# A minibinder for a Flavobacteriaceae STAS/SEC14 domain-containing protein

Target sequence: MSTTIKLNFCSLEIFKKNKIVIGTVNEGVHLTPELSETIVLTVFKHLGDYPMVYITNRINSYSIDPTLYTNISKIKNIIGFGVVCNKTRKTEISEIEKLFYKNKFKLFETMDNAMFWAIKTLEHNAIRAQIS

Starting binder: MTRADRAVDRQVREAYRRNPDPDFTVLAMVPDPDRPEPRPVIFPLNPSSEDDAARKALAILRRQ

Structure prediction before any mutation:
Amino acid sequence: MSTTIKLNFCSLEIFKKNKIVIGTVNEGVHLTPELSETIVLTVFKHLGDYPMVYITNRINSYSIDPTLYTNISKIKNIIGFGVVCNKTRKTEISEIEKLFYKNKFKLFETMDNAMFWAIKTLEHNAIRAQIS
Amino acid sequence: MTRADRAVDRQVREAYRRNPDPDFTVLAMVPDPDRPEPRPVIFPLNPSSEDDAARKALAILRRQ
Repeated sequence: MSTTIKLNFCSLEIFKKNKIVIGTVNEGVHLTPELSETIVLTVFKHLGDYPMVYITNRINSYSIDPTLYTNISKIKNIIGFGVVCNKTRKTEISEIEKLFYKNKFKLFETMDNAMFWAIKTLEHNAIRAQIS
Repeated sequence: MTRADRAVDRQVREAYRRNPDPDFTVLAMVPDPDRPEPRPVIFPLNPSSEDDAARKALAILRRQ
């Protein structure tokens, strides 16, 4: 069960139980730090500050100011950042994106694989919190 | 065409020619009139051709 939120520049599908958000940036958008902050504030309004995973569904053509990744990397409760590309594509994460997200940033060919990874990431995080 | 338009057009087309893969994300260094150094911009594009890649990148740039 998910809730869909449409902003002027993207749509967000929020899976509240799983703590997973799928974002789709609109065609032609230039994604800035200010716009990414709007996404973050919207997500926090619906999910609070619990550990969560954000997945971007890259089905549209747009552009990114990569300095936004510096700001997002400071948000500790976002424990994973996934990117889903067209399933016929093979993509490496751009060098700039790798620099900002290190081990948190993963690329997937399908949304099913990204969702599976997100669920496992959150399960592992919950187990670690129980032990400590 | 502006100086930024020409730079983006050239960089996107060159990147597409090198890797005409339908998965096309390019890092372009775009001239910035407010700074001596160019700024980096990442373009995730879904192009059908070299011309389409350039058109999409330029359309996005011109909206800024």

Nothing here was measured; every structure and every effect on binding is a computed prediction.

## The second strand and its surroundings

The first design changed binder leucine 45 to lysine, on the second strand, where leucine only grazed target Ser61 and Tyr62. The calculation strongly disfavored it. No reliable complex emerged, which such faint contacts do not explain; the leucine may support the binder's own fold.

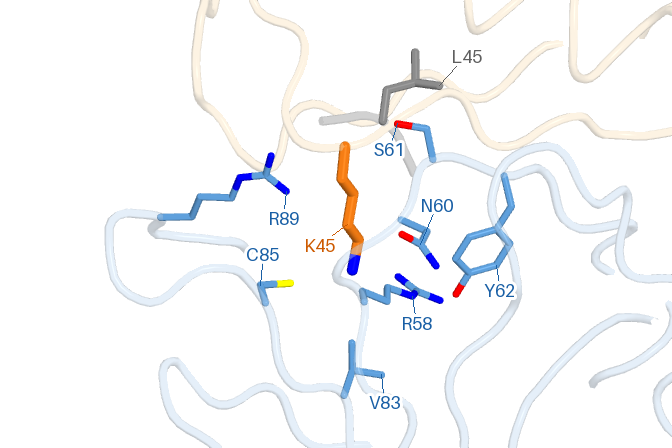
Leucine 45 (gray) to lysine (orange), overlaid on the parent pose, with target residues including Ser61 and Tyr62 in blue. Here and below, any dashes link polar atoms that lie close in one sampled model; the text goes by what most predictions agree on, which may be fewer bonds.

The next design combined aspartate 21 to glutamate, aspartate 23 to valine, leucine 27 to isoleucine and isoleucine 42 to lysine. Asp21 had brushed target Arg89 and Lys90, Asp23 and Leu27 had met target Thr91 and Ile96 respectively, and Ile42 had paired backbones with target Ile64. The combination was disfavored. The binder docked differently: Glu21 formed a salt bridge with target Arg89, Val23 and Ile27 paired with target Tyr62 and Ile64, and Lys42 made no lasting contact. The first strand had apparently taken the second's place.

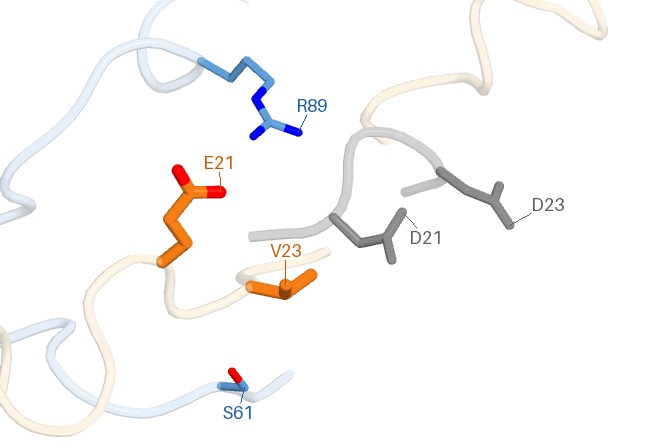
Aspartate 23 to valine and aspartate 21 to glutamate near target Ser61 and Arg89, with the parent overlaid on the new pose.

Isoleucine 42 to alanine altered a side chain that lay against target Ile64, Pro66 and Glu97. This design was heavily disfavored and had no dependable pose. Alanine can make the same backbone hydrogen bond, so the likely deficit was nonpolar packing beside it.

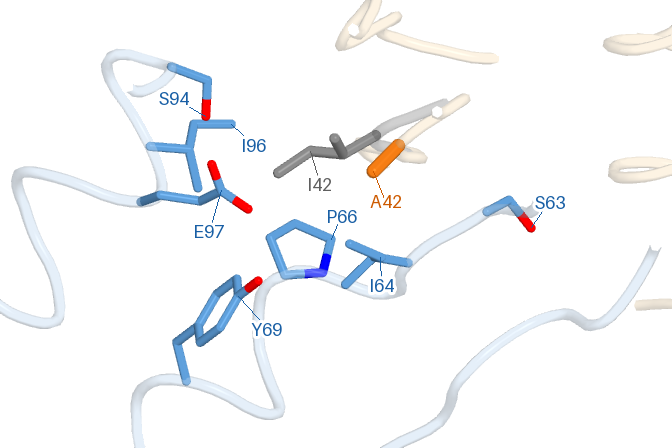
Isoleucine 42 to alanine on the parent pose, near target Ile64, Pro66 and Glu97.

Glutamine 64 to methionine replaced the binder's last residue, which rested on target His30 and hydrogen-bonded to both His30 and Ser63. The calculation was essentially indifferent, and the parent sequence stayed. Methionine kept the His30 packing without either bond, suggesting that those bonds contributed little. Binder Ile42 also lost contact with target Glu97.

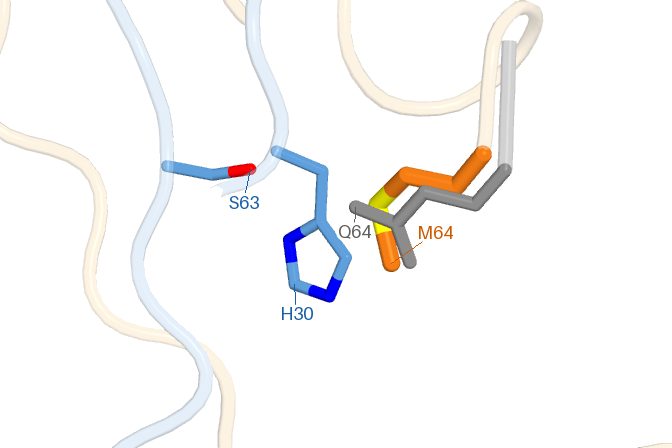
Glutamine 64 to methionine beside target His30 and Ser63.

Isoleucine 42 to leucine placed an isomer at the contact with target Ile64, Pro66 and Glu97. It was strongly disfavored, yielding no convincing complex. Size and hydrophobicity were apparently insufficient; isoleucine's beta branch may both stabilize the strand and fit this surface.

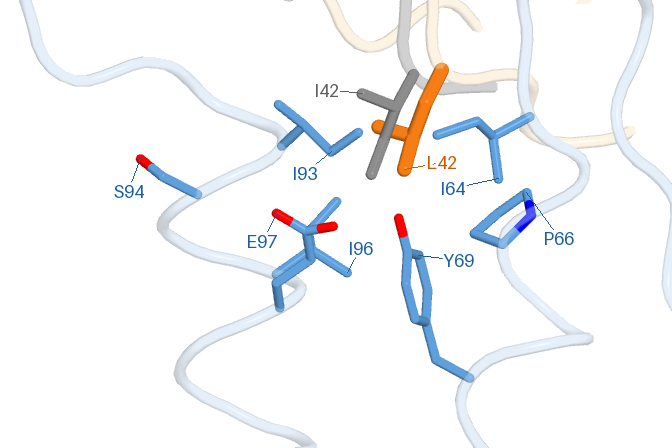
Isoleucine 42 to leucine among target Ile64, Pro66 and Ile96.

On the first strand, threonine 25 to tyrosine changed a residue that scarcely reached target Arg58. The calculation disfavored the mutation. Tyr25 lay against target Arg58, Cys85, Thr91 and Ile93, and binder Asp23 gained hydrogen bonds to the target backbone at Asn86 and Lys87, while Ile42 lost target Glu97. The added contacts do not explain the result, though the ring may have displaced the neighboring strand.

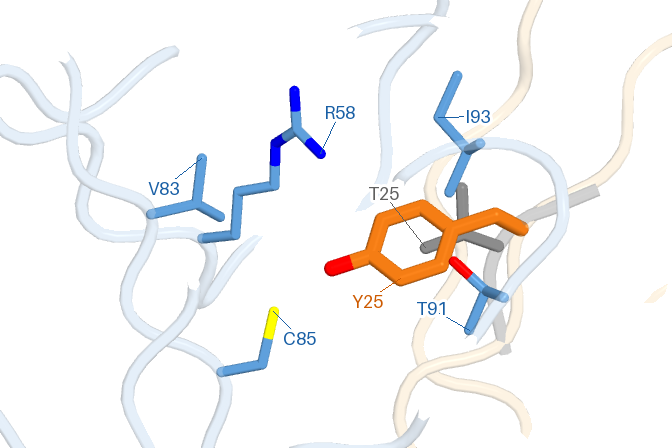
Threonine 25 to tyrosine near target Arg58, Cys85, Thr91 and Ile93.

Phenylalanine 43 to asparagine exchanged a ring resting on target Ser63 for a small amide. The exchange was sharply disfavored, and the binder could not be placed reliably. The ring probably supplied packing that a polar group could not.

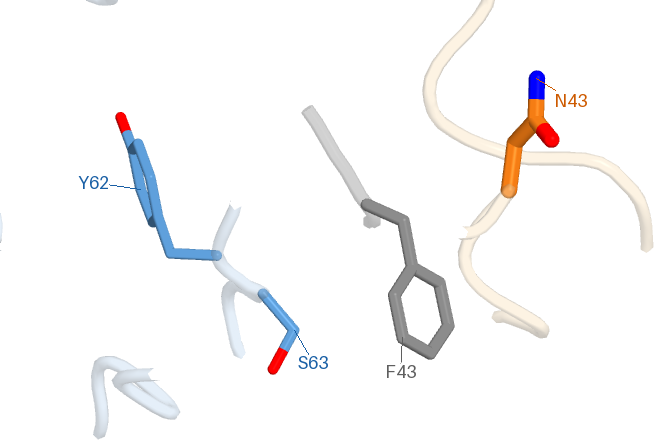
Phenylalanine 43 to asparagine on the parent pose, near target Tyr62 and Ser63.

Isoleucine 42 to tyrosine brought an aromatic ring to the position touching target Ile64, Pro66 and Glu97. The calculation strongly disfavored it and found no settled pose. With smaller, isomeric and larger replacements all faring poorly, the site appeared to select for shape.

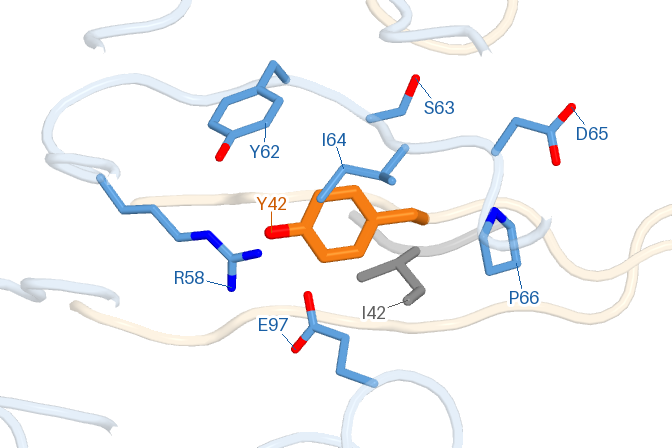
Isoleucine 42 to tyrosine on the parent pose, near target Ile64, Pro66 and Glu97.

## The flanking loops

Proline 22 to methionine altered a binder loop residue that skimmed target Arg89. This was heavily disfavored, with no trustworthy complex. The slight contact offers little explanation, but proline may hold the loop in shape by restricting its backbone.

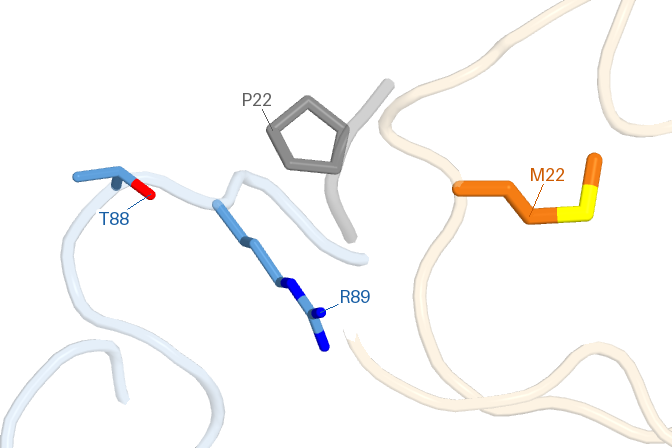
Proline 22 to methionine on the parent pose, near target Thr88 and Arg89.

Another design joined aspartate 23 to glutamate, arginine 39 to lysine, asparagine 46 to tyrosine and arginine 63 to tyrosine. Asp23 had touched target Thr91 and Arg39 had grazed target His30, while Asn46 and Arg63 had hydrogen-bonded to the target backbone at Ile59 and Glu27. The set was strongly disfavored and gave no reliable pose. Losing those bonds could have mattered, although no mutation was isolated.

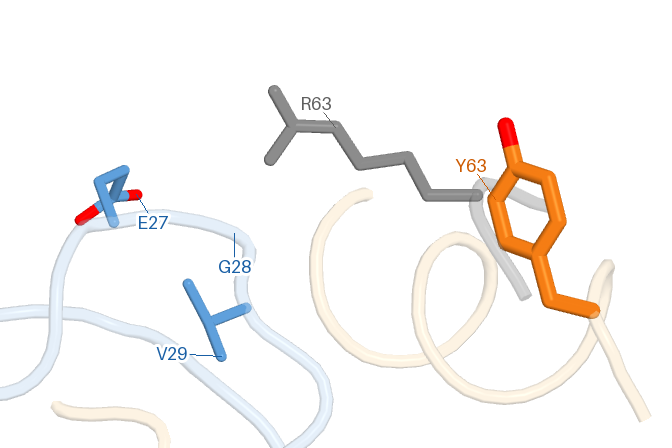
Arginine 63 to tyrosine on the parent pose, near target Glu27, Gly28 and Val29.

Proline 22 to threonine came with phenylalanine 24 to isoleucine, arginine 39 to methionine and arginine 63 to alanine. Phe24 had no stable partner, Pro22 and Arg39 had brushed target Arg89 and His30, and Arg63 had engaged target Glu27 and Gly28. The calculation disfavored this design by a wide margin, leaving its placement uncertain. A looser loop or the loss of arginine's hydrogen bond might each have contributed.

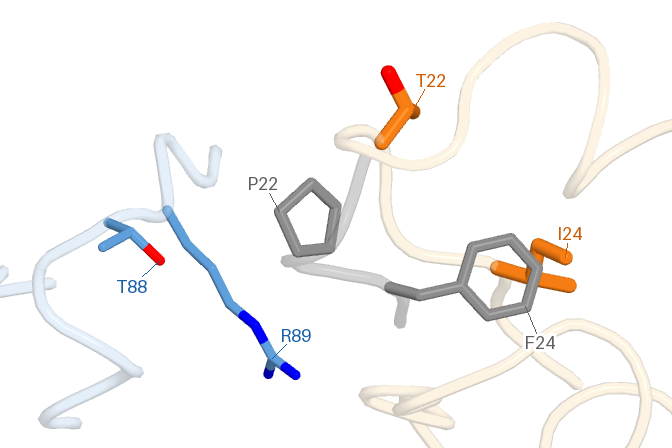
Proline 22 to threonine and phenylalanine 24 to isoleucine on the parent pose, with target Thr88 and Arg89.

Asparagine 19 to tyrosine changed a loop residue with no persistent target contact. The calculation favored it, and it became the parent sequence. Tyr19 lay against target Glu92, plausibly extending the interface across a gap that asparagine could not span.

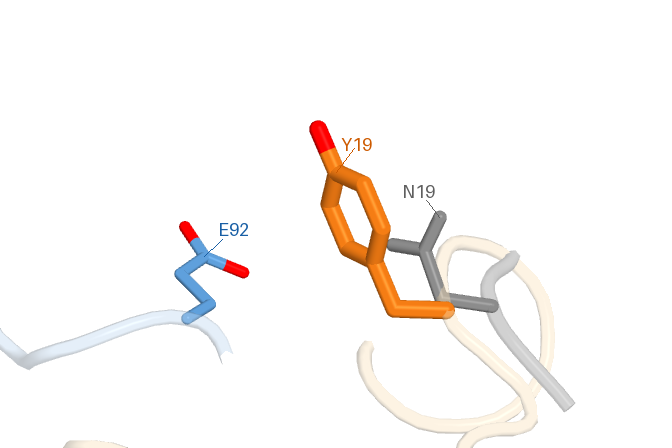
Asparagine 19 to tyrosine beside target Glu92.

The next design changed proline 20, proline 22 and aspartate 23 to glutamate, and leucine 45 to phenylalanine. In the new parent sequence, Pro20 had no steady partner, Pro22 touched target Lys87 and Arg89, Asp23 met target Cys85, Lys87 and Thr91, and Leu45 grazed target Ser61 and Tyr62. It was strongly disfavored, without a credible pose. Any attraction to the target's basic loop may have been outweighed by losing two prolines or crowding position 45.

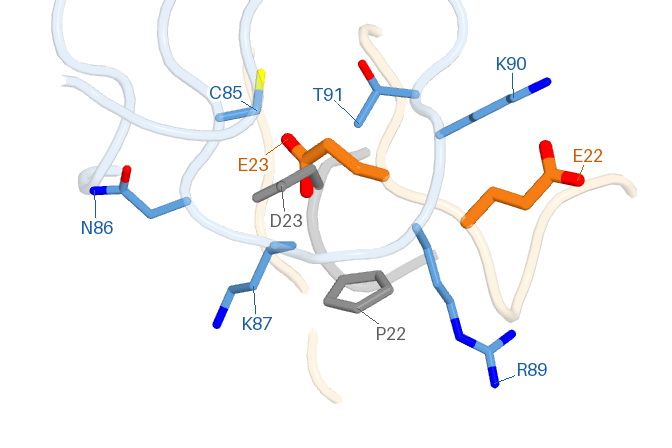
Aspartate 23 and proline 22 to glutamate on the parent pose, near target Lys87, Arg89 and Thr91.

## Around target Tyr62

Phenylalanine 43 to leucine put an aliphatic side chain where the ring had met target Ser63. The calculation heavily disfavored it and produced no dependable complex. Since asparagine had fared similarly, the position probably needed the ring's size or flatness, perhaps partly for packing within the binder.

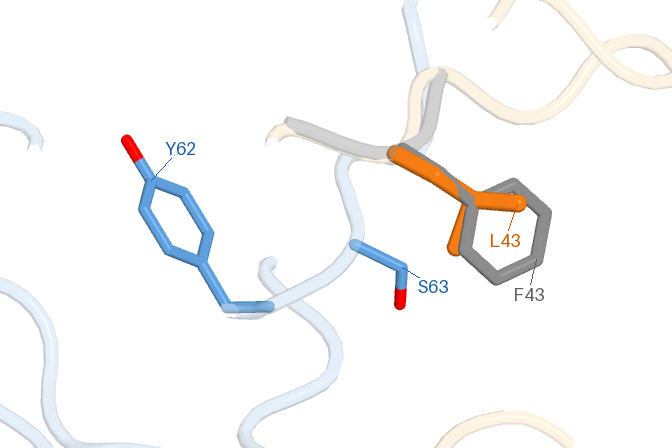
Phenylalanine 43 to leucine beside target Tyr62 and Ser63.

Proline 44 to valine changed a strand residue that touched target Arg58, Tyr62 and Ile64 and paired backbones with Tyr62. This mutation was favored and joined Tyr19 in the parent sequence. Val44 kept all but the Ile64 contact, and binder Val41 now reached target His30. Being beta-branched and having the backbone NH that proline lacks, valine probably made a more regular strand.

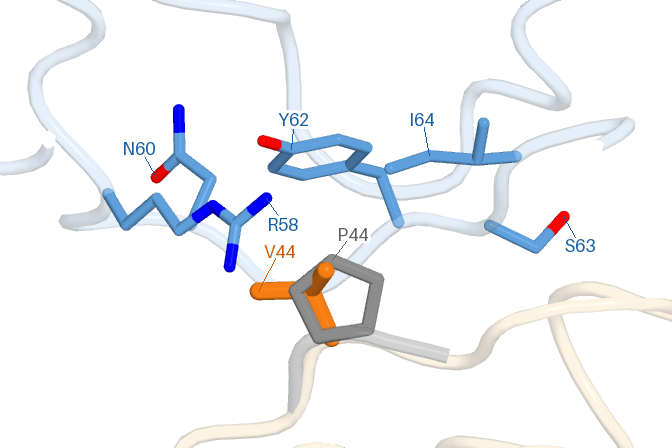
Proline 44 to valine near target Arg58, Tyr62 and Ile64.

On the second helix, isoleucine 60 to lysine replaced a side chain nestled against target Gly28, Ser61 and Tyr62. It was strongly disfavored. Lys60 kept those neighbors and formed a salt bridge with target Glu27, but binder Arg63 lost its bond to the Glu27 backbone. Binder Val41 also left target His30, and Asp23 traded a bond with target Thr91 for one with Asn86. Partly burying a charge may have cost more than the salt bridge returned.

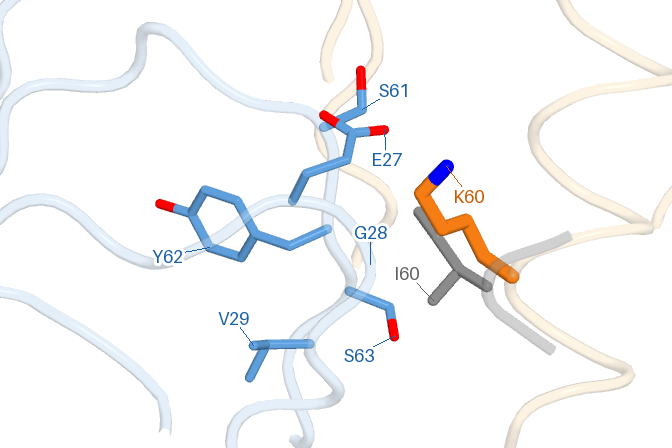
Isoleucine 60 to lysine near target Glu27, Gly28, Ser61 and Tyr62.

Aspartate 5 to glutamate was combined with tyrosine 19 to glutamate, phenylalanine 24 to leucine and asparagine 46 to lysine. Asp5 had no stable partner, Tyr19 and Phe24 now only brushed target Glu92 and Thr91 respectively, and Asn46 hydrogen-bonded to target Asn60 and Ser61. The calculation favored the combination, and all four mutations were kept. Lys46 retained its backbone bond to target Ser61, lay along Ile59 and Asn60, and bonded to the Arg58 backbone. Glu19 grazed target Thr91, while Glu5 and Leu24 made no lasting contact.

Elsewhere, binder Asp23 exchanged its bond with target Thr91 for one with Asn86, Ile42 gained target Ile96, Val41 left target His30, and Gln64 lost its bond to target Ser63. Lysine's longer reach is a plausible contributor, but its effect was not separated from the others.

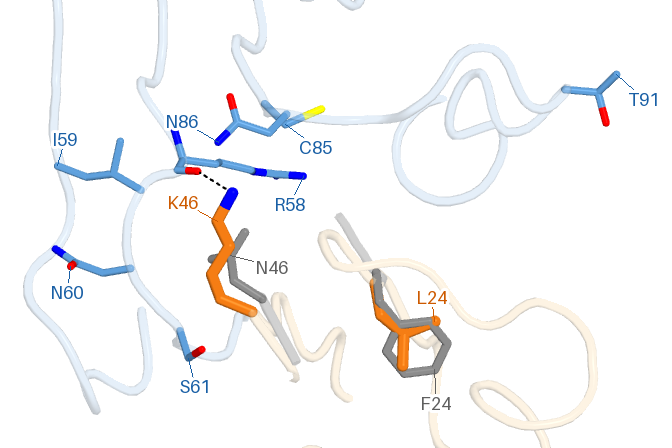
Asparagine 46 to lysine and phenylalanine 24 to leucine, with target Arg58, Ile59, Asn60 and Thr91.

## The whole interface

That design was the best overall, strongly favored over the start, from which it differed by Glu5, Glu19, Leu24, Val44 and Lys46. Its interface was predicted with confidence.

Final binder: MTRAERAVDRQVREAYRREPDPDLTVLAMVPDPDRPEPRPVIFVLKPSSEDDAARKALAILRRQ

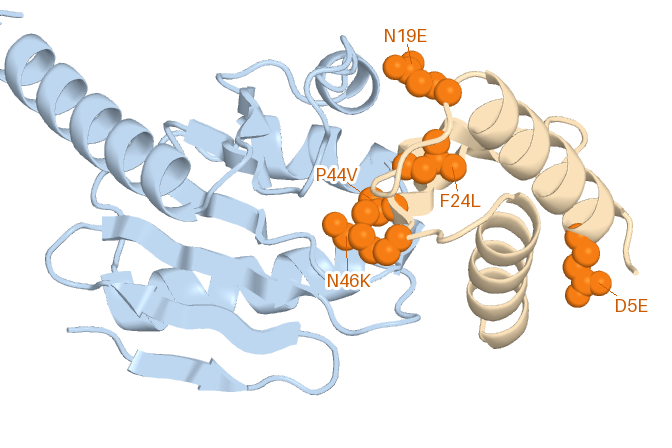
The final complex, with the target pale blue, the binder pale orange and side chains differing from the start as orange spheres.

For this target, the predictions favored a binder strand pairing through positions 42 and 44 with the backbone of target Ile64 and Tyr62. They preferred beta-branched isoleucine at 42, an aromatic ring at 43 and valine over proline at 44. Around that strand, they favored nonpolar Ile60 against target Gly28 and Tyr62, and the best design reached the target backbone with the long hydrogen-bond donors Lys46 and Arg63, neither tested alone. Position 64 accepted glutamine or methionine. The predictions argued against reshaping Ile42 or Phe43, placing lysine at 45 or 60, putting a bulky ring at 25, and replacing Pro22.